# Antibody substitutions against a SPOR domain-containing protein

The binder, an antibody Fv, covered a surface where strands and a helical stretch lie together on a SPOR domain-containing protein from Roseobacteraceae. This surface mixed hydrophobic side chains with charged and polar ones. All structures and binding effects here were computed, not measured.

Target sequence: MTPQKRIPLSLLGAATGLILASLATGAQAACYVEFKAKKDNPLQLFHEVVRIEGPCTQANARAQLQQRLARQGITLLKVMSVRDE

Starting design: VH: QVQLVQSGGEVKKPGASVKVSCKASGYTSNDLAISWVRQAPGQGLEWMGWIWALFSLTKYAQKVQGRVSMTIDTHTSTANMELRSLRSDDTAVYYCAKDSFSFSSPDDDSPMDVWGQGTTVTVSS VL: DVVMTQSPLSLPVTLGQPASISCRSSQSLVDSNGNTYLSWFQQRPGQSPRRLIYKVSNRDSGVPDRFSGSGSGTDFTLKISRVEAEDVGVYYCMQDLKLPYTFGGGTKVEIK

Here is the predicted structure of the unmutated complex.
């Protein structure tokens, strides 16, 4: 179940501005990045999707992933897509 | 926001094993990475290792290498640390701490931005 | 391993006065891209550690601006411009440039 807004028009004086903690998949925007990466010695290949913070752009995704992955010896190969959901 | 909730304290005898769990609530991605840090009574902080679920990567501190296993179940967002062959000097509070991209600023690639409440493990004969 | 040395071990301060904690690493904490990987943590009595500052000087969200970090290379400082009662606890520096991650021995801040 995905609580969203509702919808109010039907409603009449009911409060609709309350974003509830019903564990709804909240109204919070998220940036999802699909990418390919590798780690050598031994060679491992990765194709994954992660959530990132900040602007949901190819440039920001590449910068964040490359920085984070490199610290652990993982080479970013390609950002396949970014989706602002 | 992410919160880390750990399993309850345990009392163990030397030679036994302990498993401490750490559940990440408010976390909805498979990129969870967790560091484990312990603190003996009256002492400072000691890093034990970390695990990054997305890549199945682990690294353990040399002092515990061979006695520790770290896993993450990404379906439940729960990290587990098992320490085997317990000794009295393993008595400590064991913390999990987050090291993943979620909710961090773009420049933040530093570990341990969110900590669990700690799990006291007492090893006594 | 990178050794992190804090001073002083104990730091009694008067409320409203500044406090300064020193941390020194046995080797440079700067990576090939110029980033410096030194963090500061606060542990209040009976609580888990809380990260205050990462990469030398970046305050985490919700950390009061009376906390500031500075330093370079191997020498780092955490300052509290005006100590408040809630600042009592033990402060740790930590490096995460190299594995294993290592902490300083801690500095106990207490009100005199």
């Amino acid at each position: 179940m995905t609580p969203q807004k509702r919808i109010p028009l039907s409603l009449l004086g009911a409060a609709t501005g309350l974003i509830l903690a019903s564990l709804a998949t909240g109204a919070q925007a998220a940036c999802y990045v699909e990418f390919k990466a590798k780690k050598d010695n031994p060679l491992q290949l990765f194709h994954e999707v992660v959530r990132i913070e900040g602007p949901c752009t190819q440039a920001n995704a590449r910068a964040q992933l490359q920085q984070r992955l490199a610290r652990q010896g993982i080479t970013l190969l390609k950002v396949m897509s970014v989706r602002d959901e | 926001q992410v919160q880390l909730v750990q399993s309850g304290g345990e009392v163990k005898k030397p030679g036994a094993s302990v498993k401490v769990s750490c559940k990440a609530s408010g976390y909805t991605s498979n990129d969870l990475a967790i560091s484990w840090v312990r603190q003996a009574p009256g002492q400072g902080l000691e890093w034990m290792g970390w695990i990054w679920a997305l890549f199945s990567l682990t690294k353990y501190a040399q002092k515990v290498q061979g006695r520790v296993s770290m896993t993450i179940d990404t379906h439940t967002s729960t990290a587990n640390m098992e320490l085997r062959s317990l000794r009295s000097d393993d008595t400590a509070v064991y913390y999990c701490a987050k090291d993943s991209f979620s909710f961090s600023s773009p420049d933040d690639d530093s570990p341990m931005d969110v900590w669990g409440q700690g799990t006291t493990v007492t090893v006594s004969s | 391993d990178v050794v992190m040395t804090q001073s002083p071990l104990s730091l009694p301060v008067t409320l409203g006065q500044p406090a300064s904690i020193s941390c020194r690493s046995s080797q440079s904490l700067v990576d090939s891209n110029g980033n410096t990987y030194l963090s500061w943590f606060q542990q209040r009595p009976g609580q888990s550690p809380r990260r205050l500052i990462y990469k030398v000087s970046n305050r985490d969200s919700g950390v009061p601006d009376r906390f500031s970090g500075s330093g370079s290379g191997t020498d780092f400082t955490l300052k509290i411009s005006r100590v408040e009662a809630e600042d009592v606890g033990v402060y740790y520096c930590m490096q995460d440039l190299k594995l294993p991650y290592t902490f300083g021995g801690g500095t106990k801040v207490e009100i005199k």

Numbering runs sequentially along each chain, without an antibody numbering scheme. Binder residues are labelled VH or VL, and unlabelled residues belong to the target. Each design was built on and compared with the best one so far, called the reference.

## VH F55->L + VH S100->G

Against the target, the VH F55->L + VH S100->G variant was predicted to perform far better than the starting design, and it became the reference. In CDR-H2, leucine kept phenylalanine's contacts with F35, F46 and I74 but gave up L69. In CDR-H3, serine had grazed R68, while glycine made no steady contact. The pose shifted, and VH D31 gained a salt bridge to R68. Smaller side chains may have let the loops settle differently.

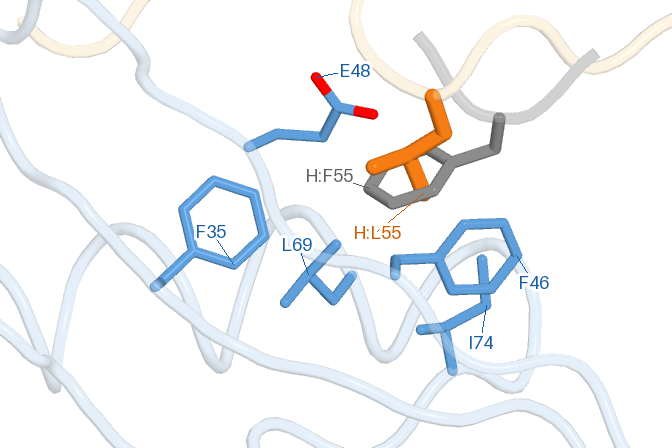
VH F55->L near F35, F46, L69 and I74, with the old side chain gray, the new one orange and target residues blue. The close-ups each come from a single predicted structure, whose polar contacts are dashed; the text goes by what most predictions agree on, which may be fewer bonds.

## VH D107->G + VH P111->A

Our calculations indicated that VH D107->G + VH P111->A favored complex formation, and both were kept. These CDR-H3 residues had only brushed Q67 and R71, respectively, and neither replacement made steady contact. Backbone hydrogen bonds to Q64 and R71 were lost elsewhere, so the contacts did not explain the gain.

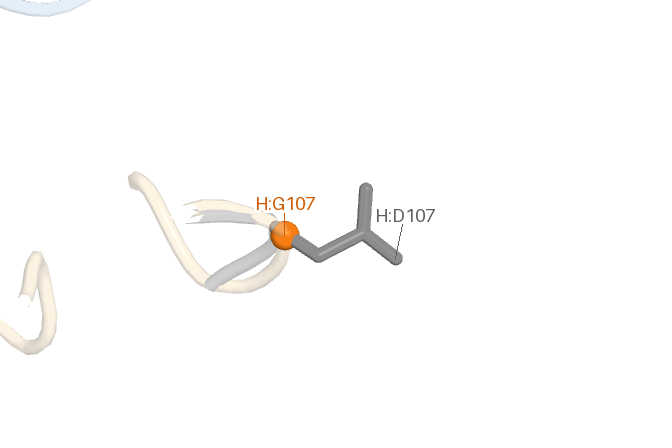
VH D107->G, with no target residue close enough to draw.

## VH L55->A + VH D99->N

The interaction made by the VH L55->A + VH D99->N variant was predicted to be much weaker than the reference's, and the pair was discarded. No reliable pose emerged. Alanine was probably too short to replace leucine against F35, F46 and I74, while asparagine removed the charge behind a CDR-H3 salt bridge to R68.

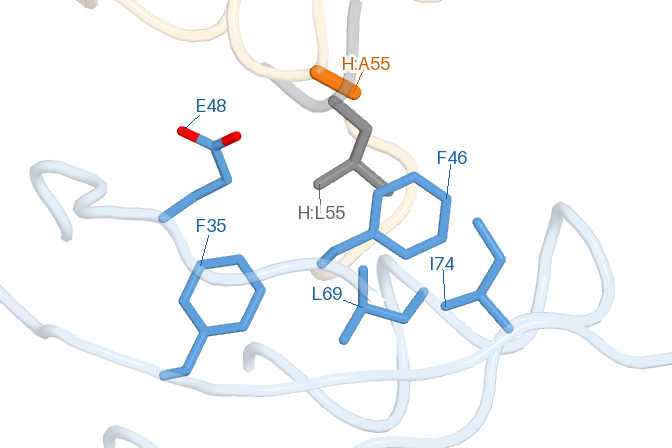
VH L55->A on the earlier pose, near F35, F46 and I74.

## VH N30->M + VH D31->R

The likely effect of VH N30->M + VH D31->R was far weaker predicted binding, so the reference stood. The variant could not be placed with confidence. In CDR-H1, asparagine had hydrogen-bonded to the V49 backbone, and aspartate had paired with R68. Methionine is poorly suited to such a bond, and arginine may have repelled R68.

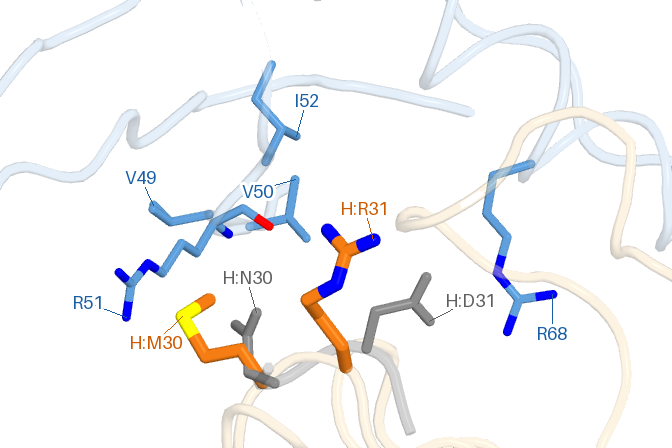
VH N30->M + VH D31->R on the earlier pose, near V49, V50 and R68.

## VH L54->H + VH L55->V

The VH L54->H + VH L55->V variant performed far worse than the reference in the predictions and was dropped. The leucines had together covered F35, F46, V50 and I74. In a different pose, histidine met K78 and M80, and valine met K36 and K78. A polar ring and a shorter branch apparently failed to hold the original hydrophobic patch.

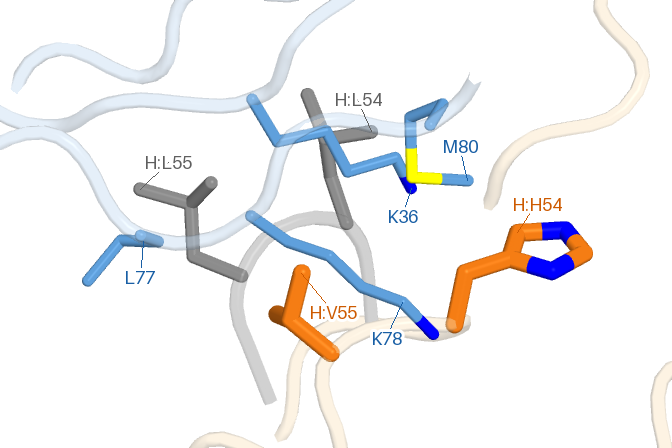
VH L54->H + VH L55->V near K36, K78 and M80, with the old binder laid onto the new pose.

## VH T28->S + VH D109->Y

Calculations indicated that VH T28->S + VH D109->Y strongly disfavored the complex, and neither was kept. Serine lost threonine's light CDR-H1 contact with R51. In CDR-H3, tyrosine retained the backbone hydrogen bond to R71 but lay against Q67 instead of R71, and VH W52 lost I74. A small acid plausibly suited this arginine's neighborhood better than a bulky ring.

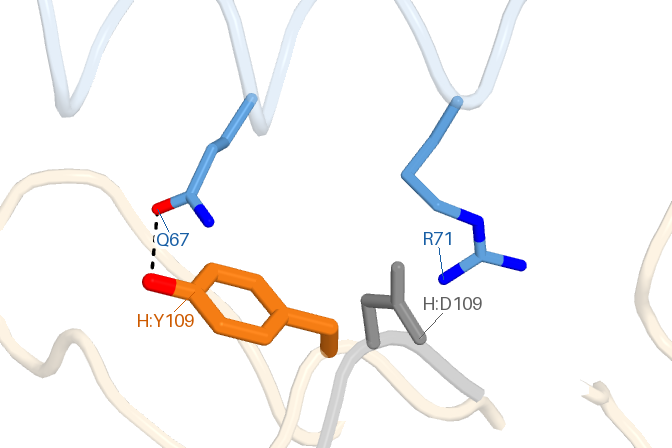
VH D109->Y beside Q67 and R71.

## VH L57->Q + VL L99->M

The modelled interaction of the VH L57->Q + VL L99->M variant was about as strong as that of the reference, which stayed in place. Glutamine in CDR-H2 rested on F46 as leucine had, and methionine in CDR-L3 likewise just grazed Q72. Both positions seemed tolerant, even though VL Y101 lost its hydrogen bond to Q72.

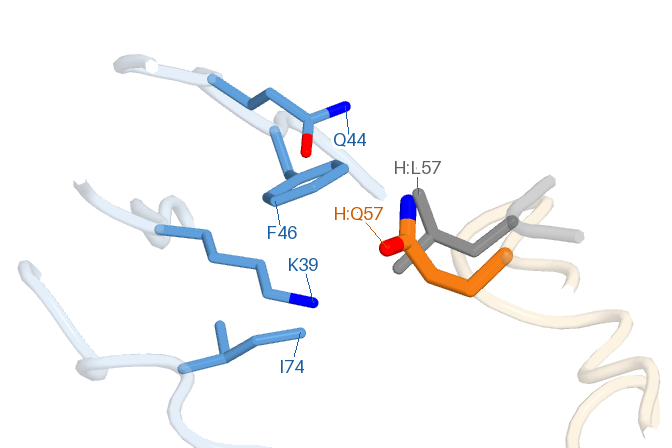
VH L57->Q near K39, Q44, F46 and I74.

## VH S29->Y + VH W52->E

The predicted effect of VH S29->Y + VH W52->E was much weaker binding, and the pair was set aside. No dependable pose was found. The CDR-H1 serine had hardly reached R51, but the CDR-H2 tryptophan had spanned R68, L69, Q72 and I74. Trading that broad ring for a charge was the likelier cause, although the added tyrosine could have contributed.

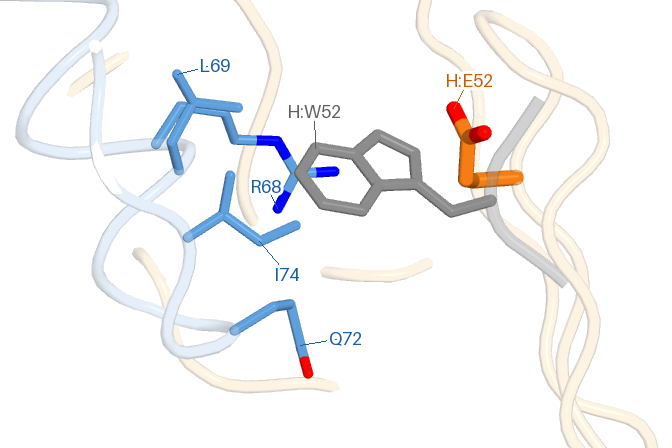
VH W52->E on the earlier pose, near R68, L69, Q72 and I74.

## VH L55->Y + VH L57->T

Against the target, VH L55->Y + VH L57->T was predicted to do far worse than the reference and was not retained. Its pose was uncertain. Tyrosine put a larger, hydroxyl-bearing ring where leucine had met F35, F46 and I74, and threonine shortened the neighboring side chain on F46. Since VH position 57 had tolerated glutamine, poor fit of the tyrosine was a reasonable suspicion.

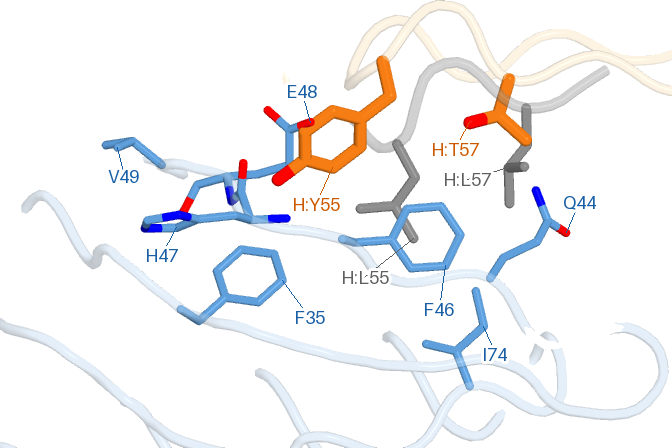
VH L55->Y + VH L57->T on the earlier pose, near F35, F46 and I74.

## VH D31->E + VH F101->L

Our calculations showed VH D31->E + VH F101->L greatly disfavoring complex formation, leaving the reference unchanged. Glutamate kept the charge but lost the R68 salt bridge, only skimming V50 and R51. In CDR-H3, leucine met R68, R71 and Q72, where phenylalanine had met Q67 and R68. VH W52 and VH L55 both lost I74, suggesting that the rearrangement loosened the hydrophobic packing.

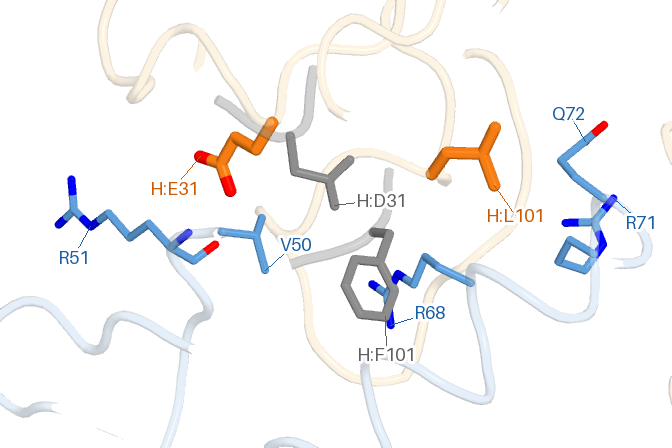
VH D31->E + VH F101->L near V50, R51, R68 and R71, with the old binder laid onto the new pose.

## VH I34->M + VH A53->S

The interaction made by the VH I34->M + VH A53->S variant gained predicted strength over the reference, and both substitutions were carried forward. Neither position, in CDR-H1 and CDR-H2 respectively, made steady target contact before or after. Any benefit was presumably indirect, perhaps through support of the loops.

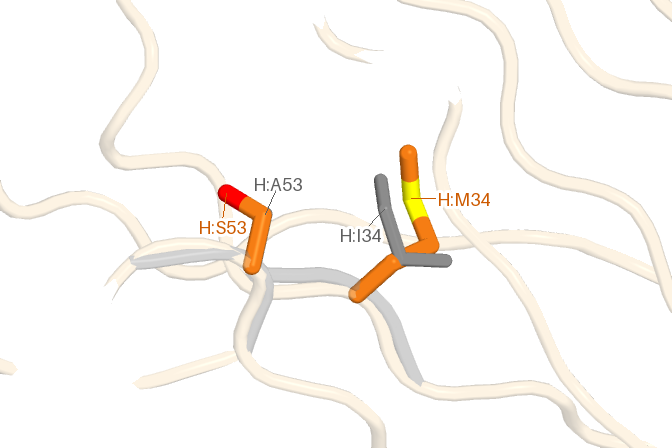
VH I34->M + VH A53->S, with the old binder laid onto the new pose and no target residue near enough to draw.

## VH D31->K + VH F101->V

The likely effect of VH D31->K + VH F101->V was a large drop in predicted binding, and both were rejected. No convincing pose was obtained. Both old residues had engaged R68, aspartate through a salt bridge and phenylalanine through packing. Lysine reversed the charge, and valine probably offered too little surface.

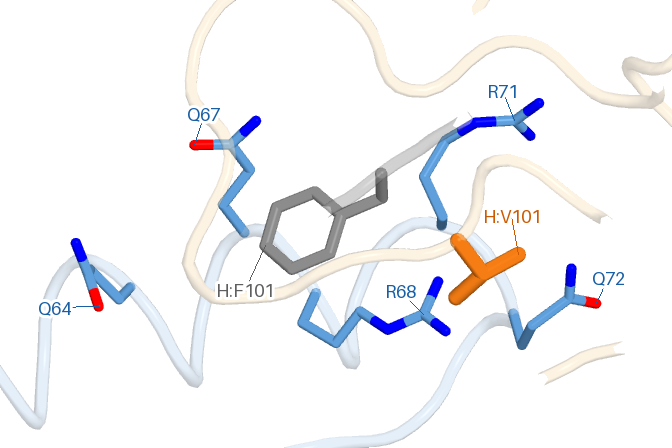
VH F101->V on the earlier pose, near Q67, R68 and R71.

## VH T28->R + VH F103->I

The VH T28->R + VH F103->I variant was computed to perform worse than the reference and was not adopted. VH position 28 made no steady contact with either side chain. In CDR-H3, phenylalanine had lain against V50, I52, E53, Q64 and R68, whereas isoleucine found no stable partner. Neighboring loop residues lost E53 and Q67, suggesting that this stretch had lifted away.

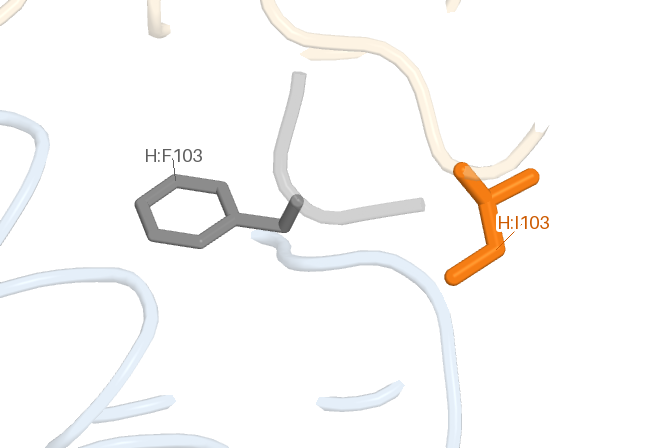
VH F103->I, with the old binder laid onto the new pose and no target residue near enough to draw.

## VH D31->E + VH F103->S

Calculations indicated that VH D31->E + VH F103->S heavily disfavored the complex, so the reference remained. In a shifted pose, glutamate kept the R68 salt bridge and reached V50, but serine kept none of phenylalanine's contacts. New hydrogen bonds to R51 and Q67 apparently could not make up for the lost packing.

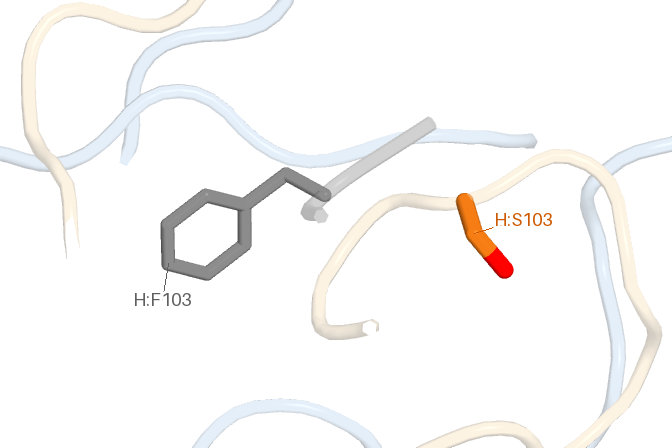
VH F103->S, with the old binder laid onto the new pose and no target residue near enough to draw.

## VH F103->I + VL L99->T

The interaction made by the VH F103->I + VL L99->T variant was predicted to be stronger than the reference's, and this design took its place. The pose shifted, and isoleucine now nestled against V50, L65, R68 and L69, a largely aliphatic site. Threonine gave up leucine's faint contact with Q72. VH D31 traded its salt bridge for packing on V50, so that bridge was not essential. The same isoleucine had fared differently alongside VH T28->R, which implied that its value depended on context.

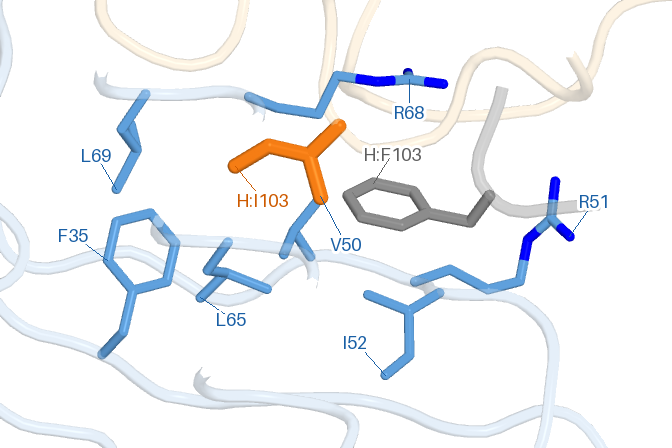
VH F103->I near V50, L65, R68 and L69, with the old binder laid onto the new pose.

## VH G100->S + VH S104->Y

The computed effect of VH G100->S + VH S104->Y was far weaker binding, and neither was carried forward. In CDR-H3, glycine had made a backbone hydrogen bond to R68, and serine had bonded to the R51 backbone. Both bonds vanished as the pose shifted, and VH F101 left R71 and Q72. The larger residues may have disturbed a closely fitted loop.

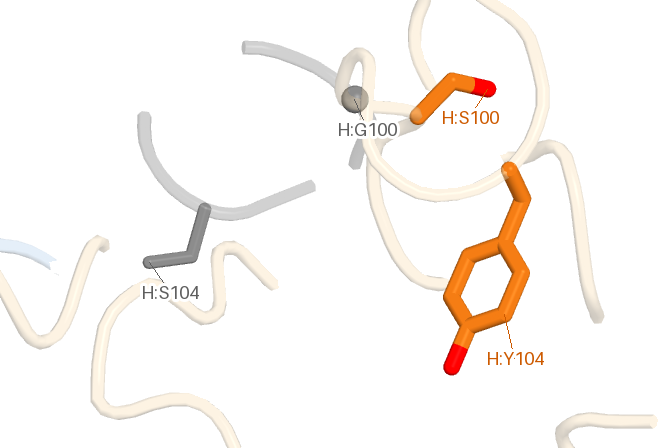
VH G100->S + VH S104->Y, with the old binder laid onto the new pose and no target residue near enough to draw.

## VH N30->M + VH G100->Q

Against the target, the VH N30->M + VH G100->Q variant did far worse than the reference in the models and was discarded. Glutamine preserved glycine's backbone bond to R68, but methionine lost asparagine's bond to the V49 backbone. That loss was the visible explanation, though strain from replacing glycine could not be excluded.

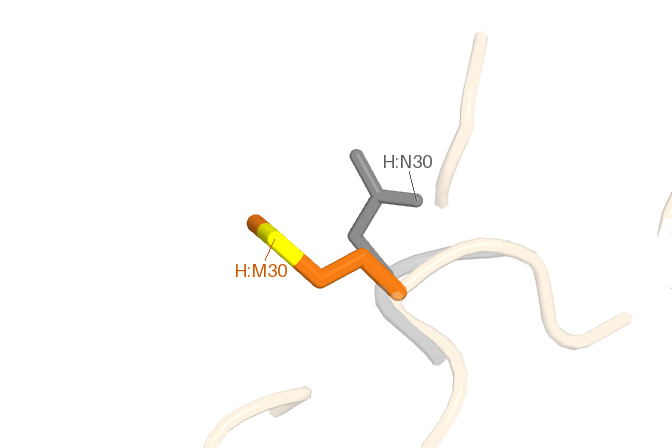
VH N30->M, with the old binder laid onto the new pose and no target residue near enough to draw.

## VH I103->F + VH G107->D

Our calculations indicated that VH I103->F + VH G107->D, which restored starting residues, disfavored complex formation, and the reference was kept. Phenylalanine retained isoleucine's partners and added I52, but aspartate only brushed R68, losing glycine's backbone bond. VH S104 also lost its bond to R51. Loop geometry seemed to matter more than extra packing or an acid near arginine.

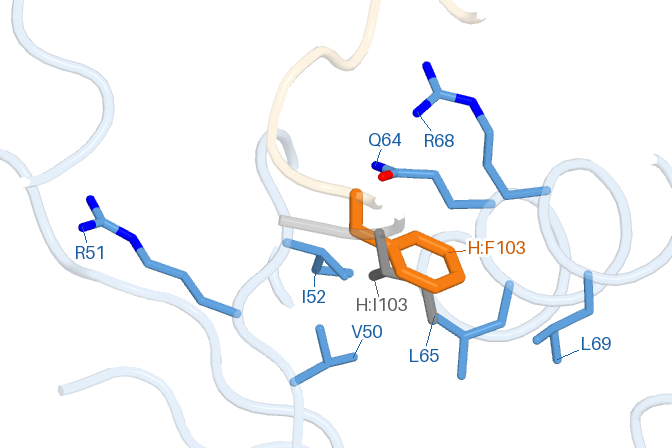
VH I103->F near V50, I52, L65, R68 and L69, with the old binder laid onto the new pose.

## The resulting design

The best design carried VH I34->M + VH A53->S + VH F55->L + VH S100->G + VH F103->I + VH D107->G + VH P111->A + VL L99->T. It was predicted to bind far better than the starting design, with a confidently modelled interface.

Final design: VH: QVQLVQSGGEVKKPGASVKVSCKASGYTSNDLAMSWVRQAPGQGLEWMGWIWSLLSLTKYAQKVQGRVSMTIDTHTSTANMELRSLRSDDTAVYYCAKDGFSISSPGDDSAMDVWGQGTTVTVSS VL: DVVMTQSPLSLPVTLGQPASISCRSSQSLVDSNGNTYLSWFQQRPGQSPRRLIYKVSNRDSGVPDRFSGSGSGTDFTLKISRVEAEDVGVYYCMQDLKTPYTFGGGTKVEIK

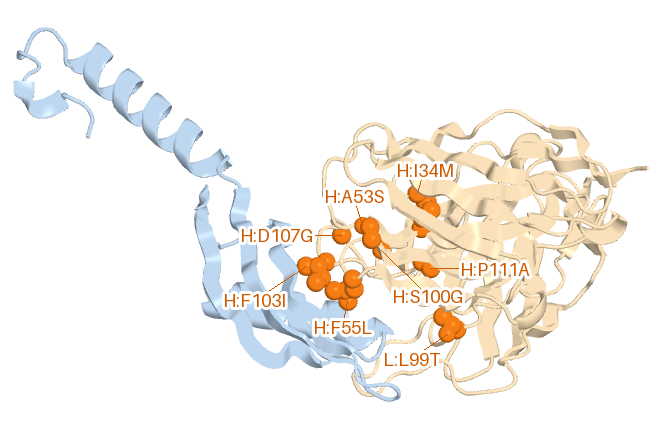
The whole final complex, with the target pale blue, the binder pale orange and side chains that differ from the start as orange spheres.

## What this target wants from a binder

Because substitutions came in pairs, preferences at single positions remained inferences. The predictions favored hydrophobic cover over F35, F46, V50, L69 and I74, supplied by tryptophan at VH 52 and leucines at VH 54 and 55. They also favored phenylalanine at VH 101 and, in the final pose, isoleucine at VH 103.

The helical arginines anchored the polar side of the interface. R68 took backbone hydrogen bonds from CDR-H3, where glycine was favored at VH 100 and 107. R71 formed salt bridges with VH D109 and VL D96 and lay against VL Y37, while Q72 met VH W50 and VL Y101. On the strands, VH N30 and VH S104 supplied small polar side chains that bonded to the target backbone.

The predictions argued against further shortening or adding polarity to the central hydrophobic residues, and against tyrosine at VH 55, 104 or 109. Every design that replaced VH D31 also fared poorly, whether with a positive residue or a longer acid. VH 57 and VL 99 appeared to leave more room for variation.